# Fitting a minibinder to a bacterial response regulator

A surface that mixes oily and polar groups poses a chemical problem. A binder gains by shielding nonpolar side chains from water, but pays for any polar group it buries without a hydrogen-bond partner. The target here, a bacterial two-component system response regulator, offers such a site, with leucines and valines lying among tyrosines, threonines, a histidine and exposed backbone.

Target sequence: MDRERGSVLLVEDDPNDVALTQRAFERAGLANPLQIVNDGEQAIAYLAGEGPYTDRRRHPLPILVLLDLKLPRRSGFDVLGWVRGVPEVRRLPVVVLTSSAQSPDINRAYDAGANSYLVKPVAFEHLLALVRTLGLYWITTNEGPTLSVRA

Starting 68-residue minibinder: SKEEYVKEYESFSEVELRSQESLASLLLNPLRRTGPSSERRKELKKRKEEIFKEIVEAVKEVKKRRAQ

In silico complex, binder last:
């Protein structure tokens, strides 16, 4: 019985975008915990279970990574490359969520192993629609109390 | 429903429509799920596929209307 819903790791340095994404998860009715890291080094440490993230009860491996490419110090491309190079996490779904709609960034992200490339909508209602679509990954497994206890 | 998605997506930019379509492709091909599944999992999978098809069809319909 799964007592915890699968968590989502949000890799995002902009606190406004963190807040908007959190609000969109709430408004969409998603119960999945949203774990947040603010740069590429934190993302790698989280996924490796190192530093402050050694306790997997507090920092479970996510079922999905939402990854901004524009990160300080280590870019989202560096994070993506690392994930795909590490056997324990190389199959983890990584969805890029970033402001760039430029073809070179899109091509590079897919070449590096991104599963999807999503451009951040300007309007909150469009972000909410995007989050609802993400929620379909989890909503059908969490449709009501009896389904939330997914053995 | 497809109709609700079409209504919602009519105001989306082409980039935003591509984002919805890209995400539906990920959801149609989930990487973590393999092997036999219970009757309950089979029902949930069927429901997911129906919803993903509705999203793809809605994107197609919006694009078709824009071309007219």
């Amino acid at each position: 019985m799964d007592r915890e819903r699968g968590s989502v790791l949000l890799v995002e340095d902009d606190p406004n975008d963190v807040a908007l994404t959190q609000r969109a998860f709430e408004r969409a009715g998603l119960a999945n915990p949203l774990q947040i890291v603010n740069d590429g080094e934190q993302a790698i440490a989280y996924l490796a279970g190192e530093g402050p993230y050694t306790d997997r009860r507090r920092h479970p491996l996510p079922i999905l990574v939402l990854l901004d490419l524009k990160l300080p110090r280590r870019s989202g491309f560096d994070v993506l490359g690392w994930v795909r190079g590490v056997p324990e996490v190389r199959r983890l779904p990584v969805v890029v969520l970033t402001s760039s709609a430029q073809s070179p960034d899109i091509n590079r992200a897919y070449d590096a192993g991104a599963n999807s490339y999503l451009v951040k909508p300007v309007a909150f209602e469009h972000l909410l629609a995007l989050v609802r679509t993400l929620g379909l990954y989890w909503i059908t497994t969490n449709e009501g109390p009896t389904l939330s206890v997914r053995a | 429903s497809k109709e609700e998605y079409v209504k919602e997506y009519e105001s989306f930019s082409e980039v935003e429509l591509r984002s919805q379509e890209s995400l539906a492709s990920l959801l149609l091909n989930p990487l973590r799920r393999t092997g036999p599944s219970s009757e309950r999992r089979k029902e949930l999978k069927k429901r997911k596929e129906e919803i993903f098809k509705e999203i793809v069809e809605a994107v197609k319909e919006v694009k078709k209307r824009r071309a007219q």

The binder lays its second helix across the target's helices and strands, with further contacts from the preceding loop and the third helix. Each variant is made from, and compared with, the best design so far, called the reference. Every structure and every change in binding described here is a computed estimate rather than a measurement.

## 1. Gln20 to Lys

Predicted affinity for the target after replacing Gln20 with Lys is reduced. From the second helix, Gln20 rests against target Leu130 and hydrogen-bonds to Thr133 and the Ala129 backbone. The lysine variant cannot be placed reliably, perhaps because a charge is costly to bury beside that leucine.

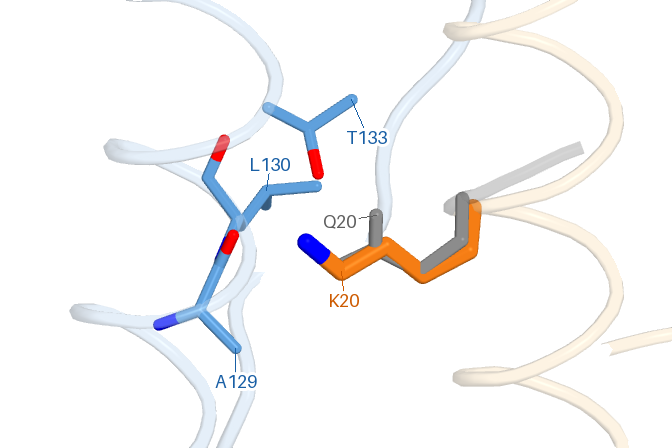
Gln20 to Lys, overlaid on the earlier pose, with the old side chain gray, the new one orange and target Ala129, Leu130 and Thr133 blue. Here and below, any dashes link polar atoms that lie close in one sampled model; the description keeps to bonds found in a majority of the models.

## 2. Gln20 to Leu

For Gln20 to Leu, the prediction is that binding goes up. Leucine gives up both of glutamine's hydrogen bonds but keeps the contact with target Leu130, while binder Ser22 gains a hydrogen bond to the target's Tyr117 backbone. Nonpolar packing seems worth more here than the lost bonds. Leu20 enters the reference.

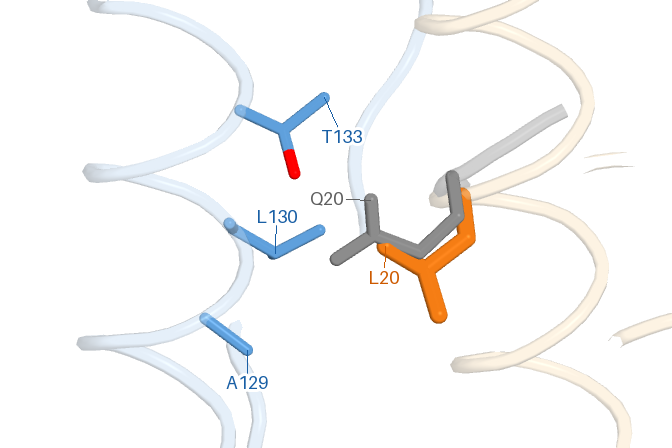
Gln20 to Leu beside target Ala129, Leu130 and Thr133.

## 3. Phe12 to Ile, Arg40 to Gln, Leu44 to Val

With Phe12 to Ile, Arg40 to Gln and Leu44 to Val, the modelled interaction suffers greatly. In the reference, loop residue Phe12 covers target His126 and Ala129. On the third helix, Arg40 has no lasting contact and Leu44 only grazes target Glu143. The variant has no dependable pose. Losing the aromatic ring is a plausible cause, but the three effects cannot be separated.

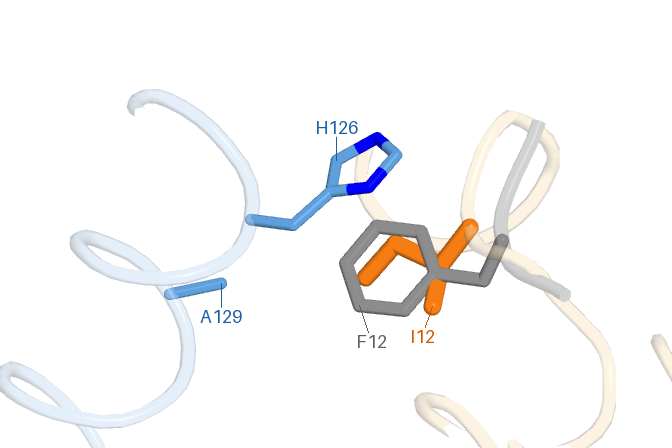
Phe12 to Ile beside target His126 and Ala129.

## 4. Glu16 to Ser

The computed effect of Glu16 to Ser on binding is positive. On the second helix, Glu16 lies against target Pro121 and His126, hydrogen-bonding to that histidine and the Val122 backbone. Serine keeps only the His126 contacts, and the binder shifts.

Binder Ser19 and Leu23 now reach target Leu130, and Leu20 reaches target Ala129. In exchange, binder Ser11, Val15 and Ser22 lose contacts with target His126, Ala101 and Tyr117, respectively. The shorter side chain may let the helix settle onto the nonpolar patch. Ser16 is carried forward.

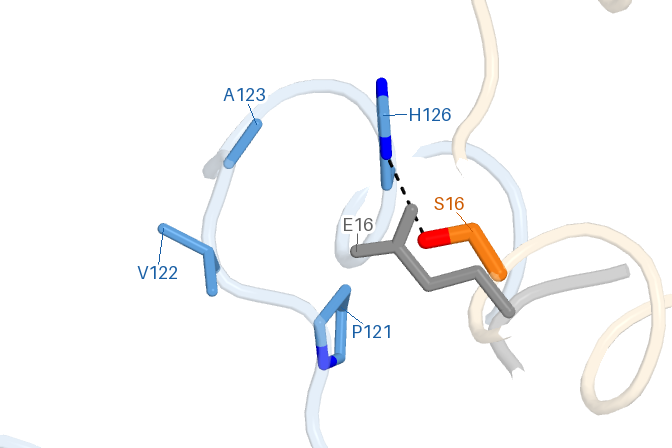
Glu16 to Ser with target Pro121, Val122, Ala123 and His126.

## 5. Arg32 to Lys

With Arg32 to Lys, the predicted interface is much worse than that of the reference. Arg32, late in the second helix, brushes target Arg91 and Leu92, whereas lysine finds no steady partner. Neighbouring Leu31 also loses its packing with target Pro93 and its backbone hydrogen bond to Tyr137. Preserving a charge does not guarantee that nearby contacts survive.

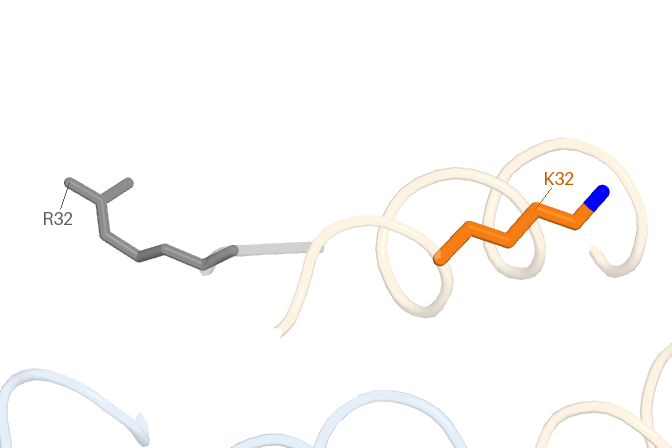
Arg32 to Lys, with the old binder overlaid on the new pose and no target residue near enough to draw.

## 6. Ser13 to Thr, Leu26 to Phe, Arg41 to Asn

Introducing Ser13 to Thr, Leu26 to Phe and Arg41 to Asn increases predicted affinity. Loop position 13 skims target His126 both before and after. On the second helix, Phe26 keeps leucine's contacts with target Asn115 and Ser116 and adds Val95. On the third, Asn41 makes no steady contact but removes a positive charge near target Arg3.

Broader packing and less repulsion could both help, and all three replacements join the reference. Binder Leu31 loses the same contacts as in variant 5, so their loss alone is a doubtful explanation for that earlier decline.

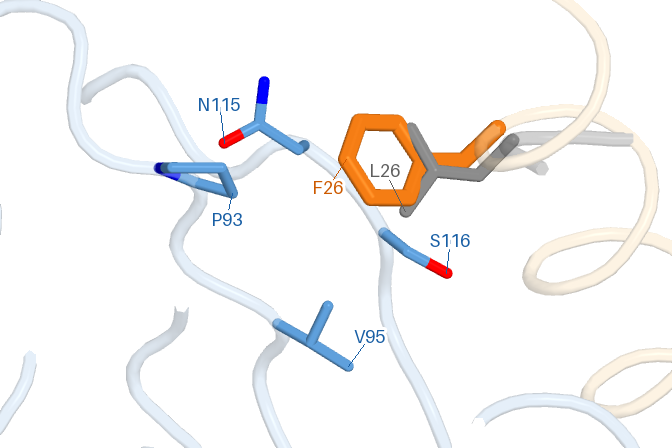
Leu26 to Phe with target Pro93, Val95, Asn115 and Ser116.

## 7. Phe26 to Leu, Leu44 to Tyr, Ile55 to Val

Expected affinity after Phe26 to Leu, Leu44 to Tyr and Ile55 to Val is sharply reduced. Restoring Leu26 forfeits target Val95. On the third helix, Tyr44 meets target Thr140 as leucine does, while Val55 keeps a faint contact with Thr133 and loses one with Leu136. This fits a preference for a ring at position 26 without isolating it.

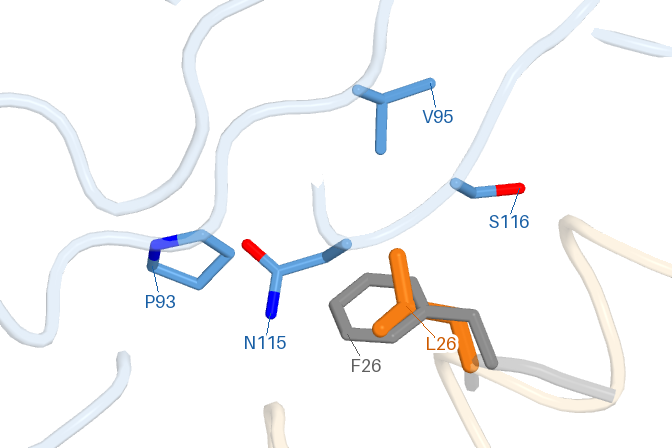
Phe26 to Leu with target Pro93, Val95, Asn115 and Ser116.

## 8. Ser16 to Glu, Leu23 to Lys, Lys48 to Arg

For Ser16 to Glu, Leu23 to Lys and Lys48 to Arg, computed binding is far down. In the reference, Ser16 bonds to target His126, and third-helix Lys48 to the target's Tyr137 backbone. Leu23, midway along the second helix, nestles among target Leu118, Leu130, Thr133 and Leu134. No reliable pose emerges for the variant. Burying lysine among leucines is probably costly, though a favorable replacement at position 16 is also undone.

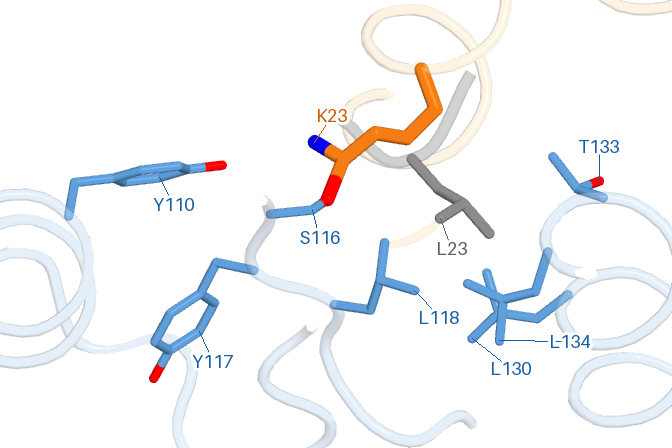
Leu23 to Lys with target residues including Leu118, Leu130, Thr133 and Leu134.

## 9. Leu44 to Asn

The predicted interaction between the target and the Leu44 to Asn variant suffers badly. Packing against target Thr140 gives way to a hydrogen bond with its backbone. The binder shifts, and its Ser22 loses a hydrogen bond to target Tyr110. A bond gained on one helix can apparently cost a contact on another.

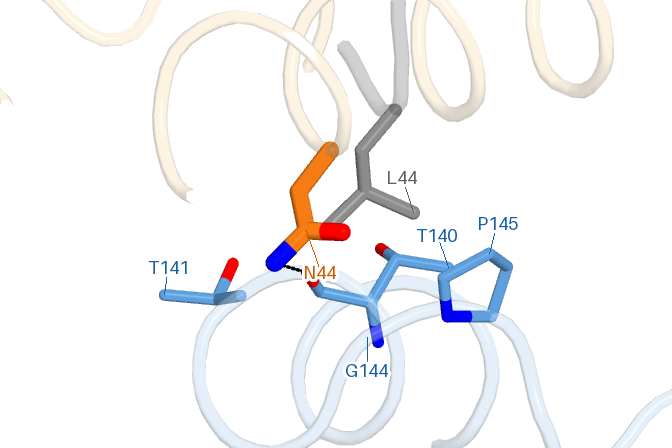
Leu44 to Asn with target Thr140, Thr141, Gly144 and Pro145.

## 10. Ser19 to Leu

The modelled effect of Ser19 to Leu on binding is strongly negative. On the second helix, Ser19 fits against target Leu118 and Leu130 while hydrogen-bonding to the Val119 backbone. Leucine's side chain cannot make that bond and may be too large for the space, although the variant's placement is too uncertain to tell.

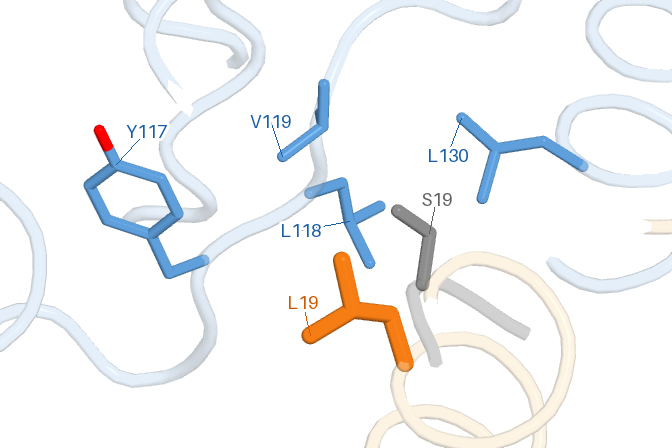
Ser19 to Leu with target Tyr117, Leu118, Val119 and Leu130.

## 11. Lys48 to Arg

With Lys48 to Arg, the computed interface is about as good as that of the reference. Lysine's hydrogen bond to the target's Tyr137 backbone is exchanged for a hydrogen bond and packing with Thr140. Either long, positive side chain seems able to find a partner here. The reference keeps Lys48.

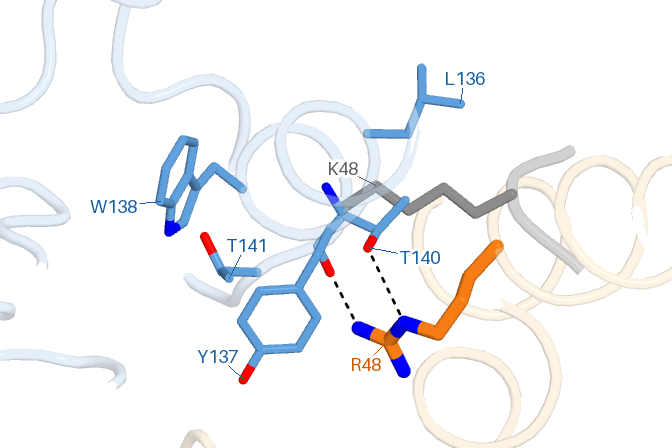
Lys48 to Arg with target Leu136, Tyr137, Trp138, Thr140 and Thr141.

## 12. Leu20 to Phe

Introducing Leu20 to Phe greatly decreases predicted affinity. Leu20 sits against target Ala129 and Leu130, whereas the phenylalanine variant has no trustworthy pose. Taken with glutamine and lysine, this suggests that the position needs a nonpolar side chain but lacks room for a rigid ring.

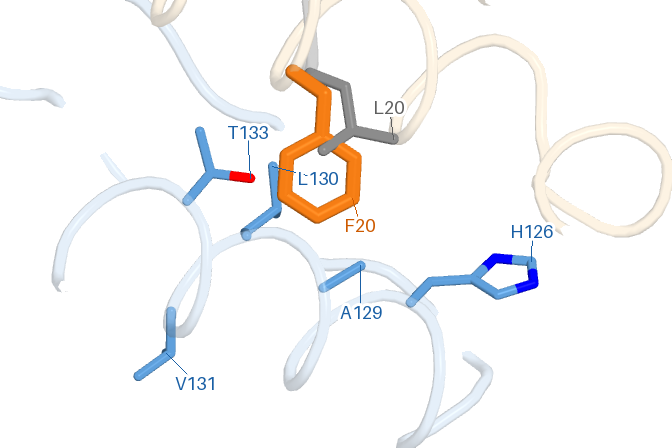
Leu20 to Phe, overlaid on the earlier pose, with target His126, Ala129, Leu130, Val131 and Thr133.

## 13. Ser22 to Ile, Lys48 to Phe

Modelled affinity after Ser22 to Ile and Lys48 to Phe is much reduced. From the second helix, Ser22 hydrogen-bonds to target Tyr110, Ser116 and the Tyr117 backbone, while isoleucine simply leans on Leu118. Phe48 likewise trades a bond to the target's Tyr137 backbone for packing with Leu136 and Thr140. Either replacement could leave polar groups without partners.

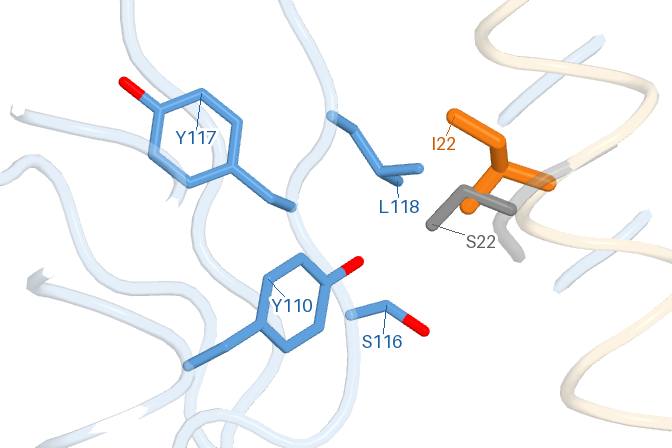
Ser22 to Ile with target Tyr110, Ser116, Tyr117 and Leu118.

## 14. Phe12 to Leu

For Phe12 to Leu, the prediction is that binding falls steeply. Leucine still touches target His126 but no longer reaches Ala129, and binder Leu20 swaps its Ala129 contact for Thr133. This single replacement suggests that the broad, flat ring covers the target helix in a way a branched side chain cannot.

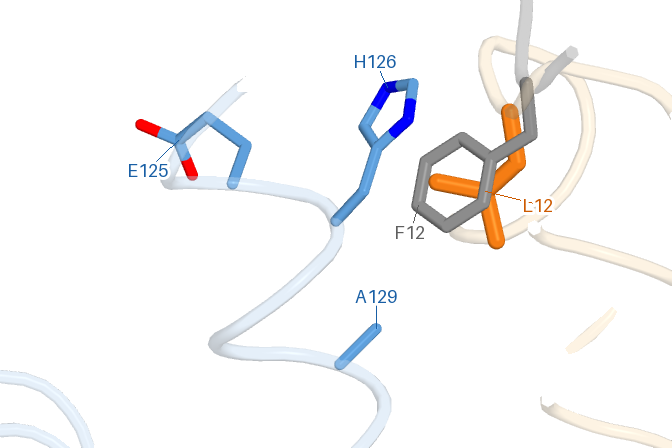
Phe12 to Leu with target Glu125, His126 and Ala129.

## 15. Thr13 to Glu

The computed interaction between the target and the Thr13 to Glu variant suffers severely. Thr13 makes only glancing contact with target His126, and the variant cannot be positioned with confidence. The contacts do not explain so large a loss.

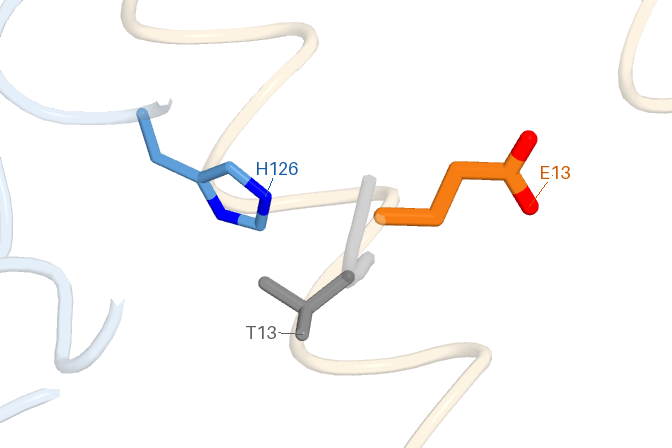
Thr13 to Glu, overlaid on the earlier pose, beside target His126.

## 16. Thr13 to Ile, Leu23 to Ile

The joint effect of Thr13 to Ile and Leu23 to Ile on predicted binding is strongly negative. Thr13 lies at the fringe, near target His126, while Leu23 fills the patch around target Leu118, Leu130 and Leu134. The variant's pose is uncertain. Isoleucine branches closer to the backbone than leucine and may fit that patch poorly, but position 13 is sensitive too.

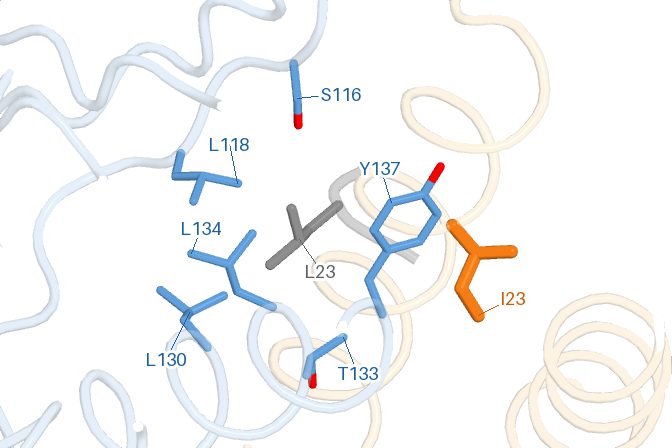
Leu23 to Ile, overlaid on the earlier pose, with target Ser116, Leu118, Leu130, Thr133, Leu134 and Tyr137.

## 17. Ala24 to Arg

With Ala24 to Arg, the interface is expected to be far worse than that of the reference. Ala24, on the second helix, just reaches target Thr133, and the variant yields no convincing pose. A long, charged side chain may not fit there, since light contact need not mean spare room.

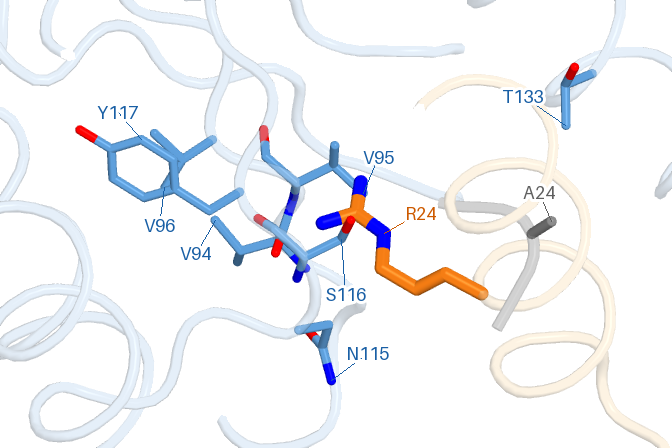
Ala24 to Arg, overlaid on the earlier pose, with target residues including Val95, Asn115, Ser116 and Thr133.

## 18. Phe12 to Tyr, Phe26 to His, Lys48 to Asn

Introducing Phe12 to Tyr, Phe26 to His and Lys48 to Asn sharply decreases computed affinity. In the reference, Phe12 covers target His126 and Ala129, Phe26 covers Val95, Asn115 and Ser116, and Lys48 bonds to the Tyr137 backbone. Both rings become more polar, and asparagine has less reach than lysine. With no reliable pose and three changes at once, the cause stays open.

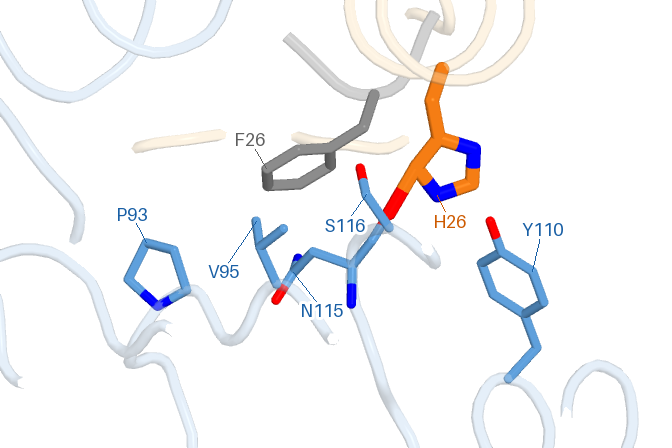
Phe26 to His with target Pro93, Val95, Tyr110, Asn115 and Ser116.

## 19. Phe26 to Tyr, Pro30 to Ala

Predicted affinity after Phe26 to Tyr and Pro30 to Ala is improved. Tyr26 keeps target Asn115 and Ser116 but loses Val95, so that contact appears dispensable. Ala30 rests against target Tyr137, where proline has no steady partner, and binder Leu20 trades target Ala129 for Thr133. Alanine also restores a backbone hydrogen-bond donor, which may steady the second helix. Neither replacement can take sole credit, and both are kept.

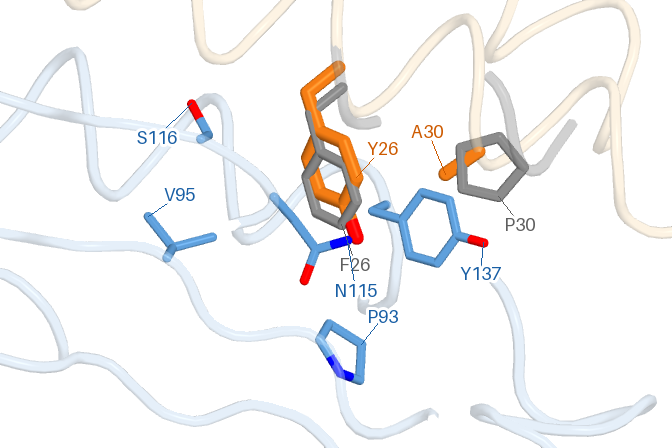
Phe26 to Tyr and Pro30 to Ala with target Pro93, Val95, Asn115, Ser116 and Tyr137.

## The resulting design

Variant 19 is the best design overall, with a confidently modelled interface and far better predicted binding than the start. It carries Ser13 to Thr, Glu16 to Ser, Gln20 to Leu, Leu26 to Tyr, Pro30 to Ala and Arg41 to Asn.

Final sequence: SKEEYVKEYESFTEVSLRSLESLASYLLNALRRTGPSSERNKELKKRKEEIFKEIVEAVKEVKKRRAQ

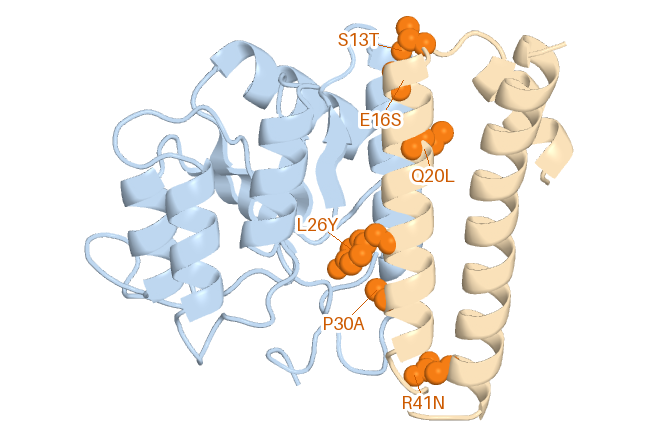
The final complex, with the target pale blue, the binder pale orange and side chains that differ from the start as orange spheres.

## What this target wants from a binder

The predictions favor a helix with a nonpolar centre, where binder Leu20 and Leu23 together cover target Leu118, Leu130, Thr133 and Leu134. Binder Leu27, Ala30, Leu31 and Phe52 extend that surface around target Tyr137. Small polar side chains supply hydrogen bonds alongside: Ser16 to target His126, Ser19 to the Val119 backbone, and Ser22 to Tyr110 and Ser116.

At the flanks, the models favor phenylalanine at binder position 12 and, less certainly, phenylalanine or tyrosine at 26. They prefer arginine to lysine at 32 and leucine to asparagine at 44, and accept lysine or arginine at 48. Neutral Asn41 ends up hydrogen-bonded to target Glu143, though its own contribution is not isolated.

The predictions argue against lysine or phenylalanine at binder position 20, bulk at 19, arginine at 24 and glutamate at 13 or 16. Combined replacements also caution against disturbing Ser22 or Leu23. Overall, they favor nonpolar side chains sized to the leucine patch, with small hydroxyl groups kept where the second helix meets the target's polar partners.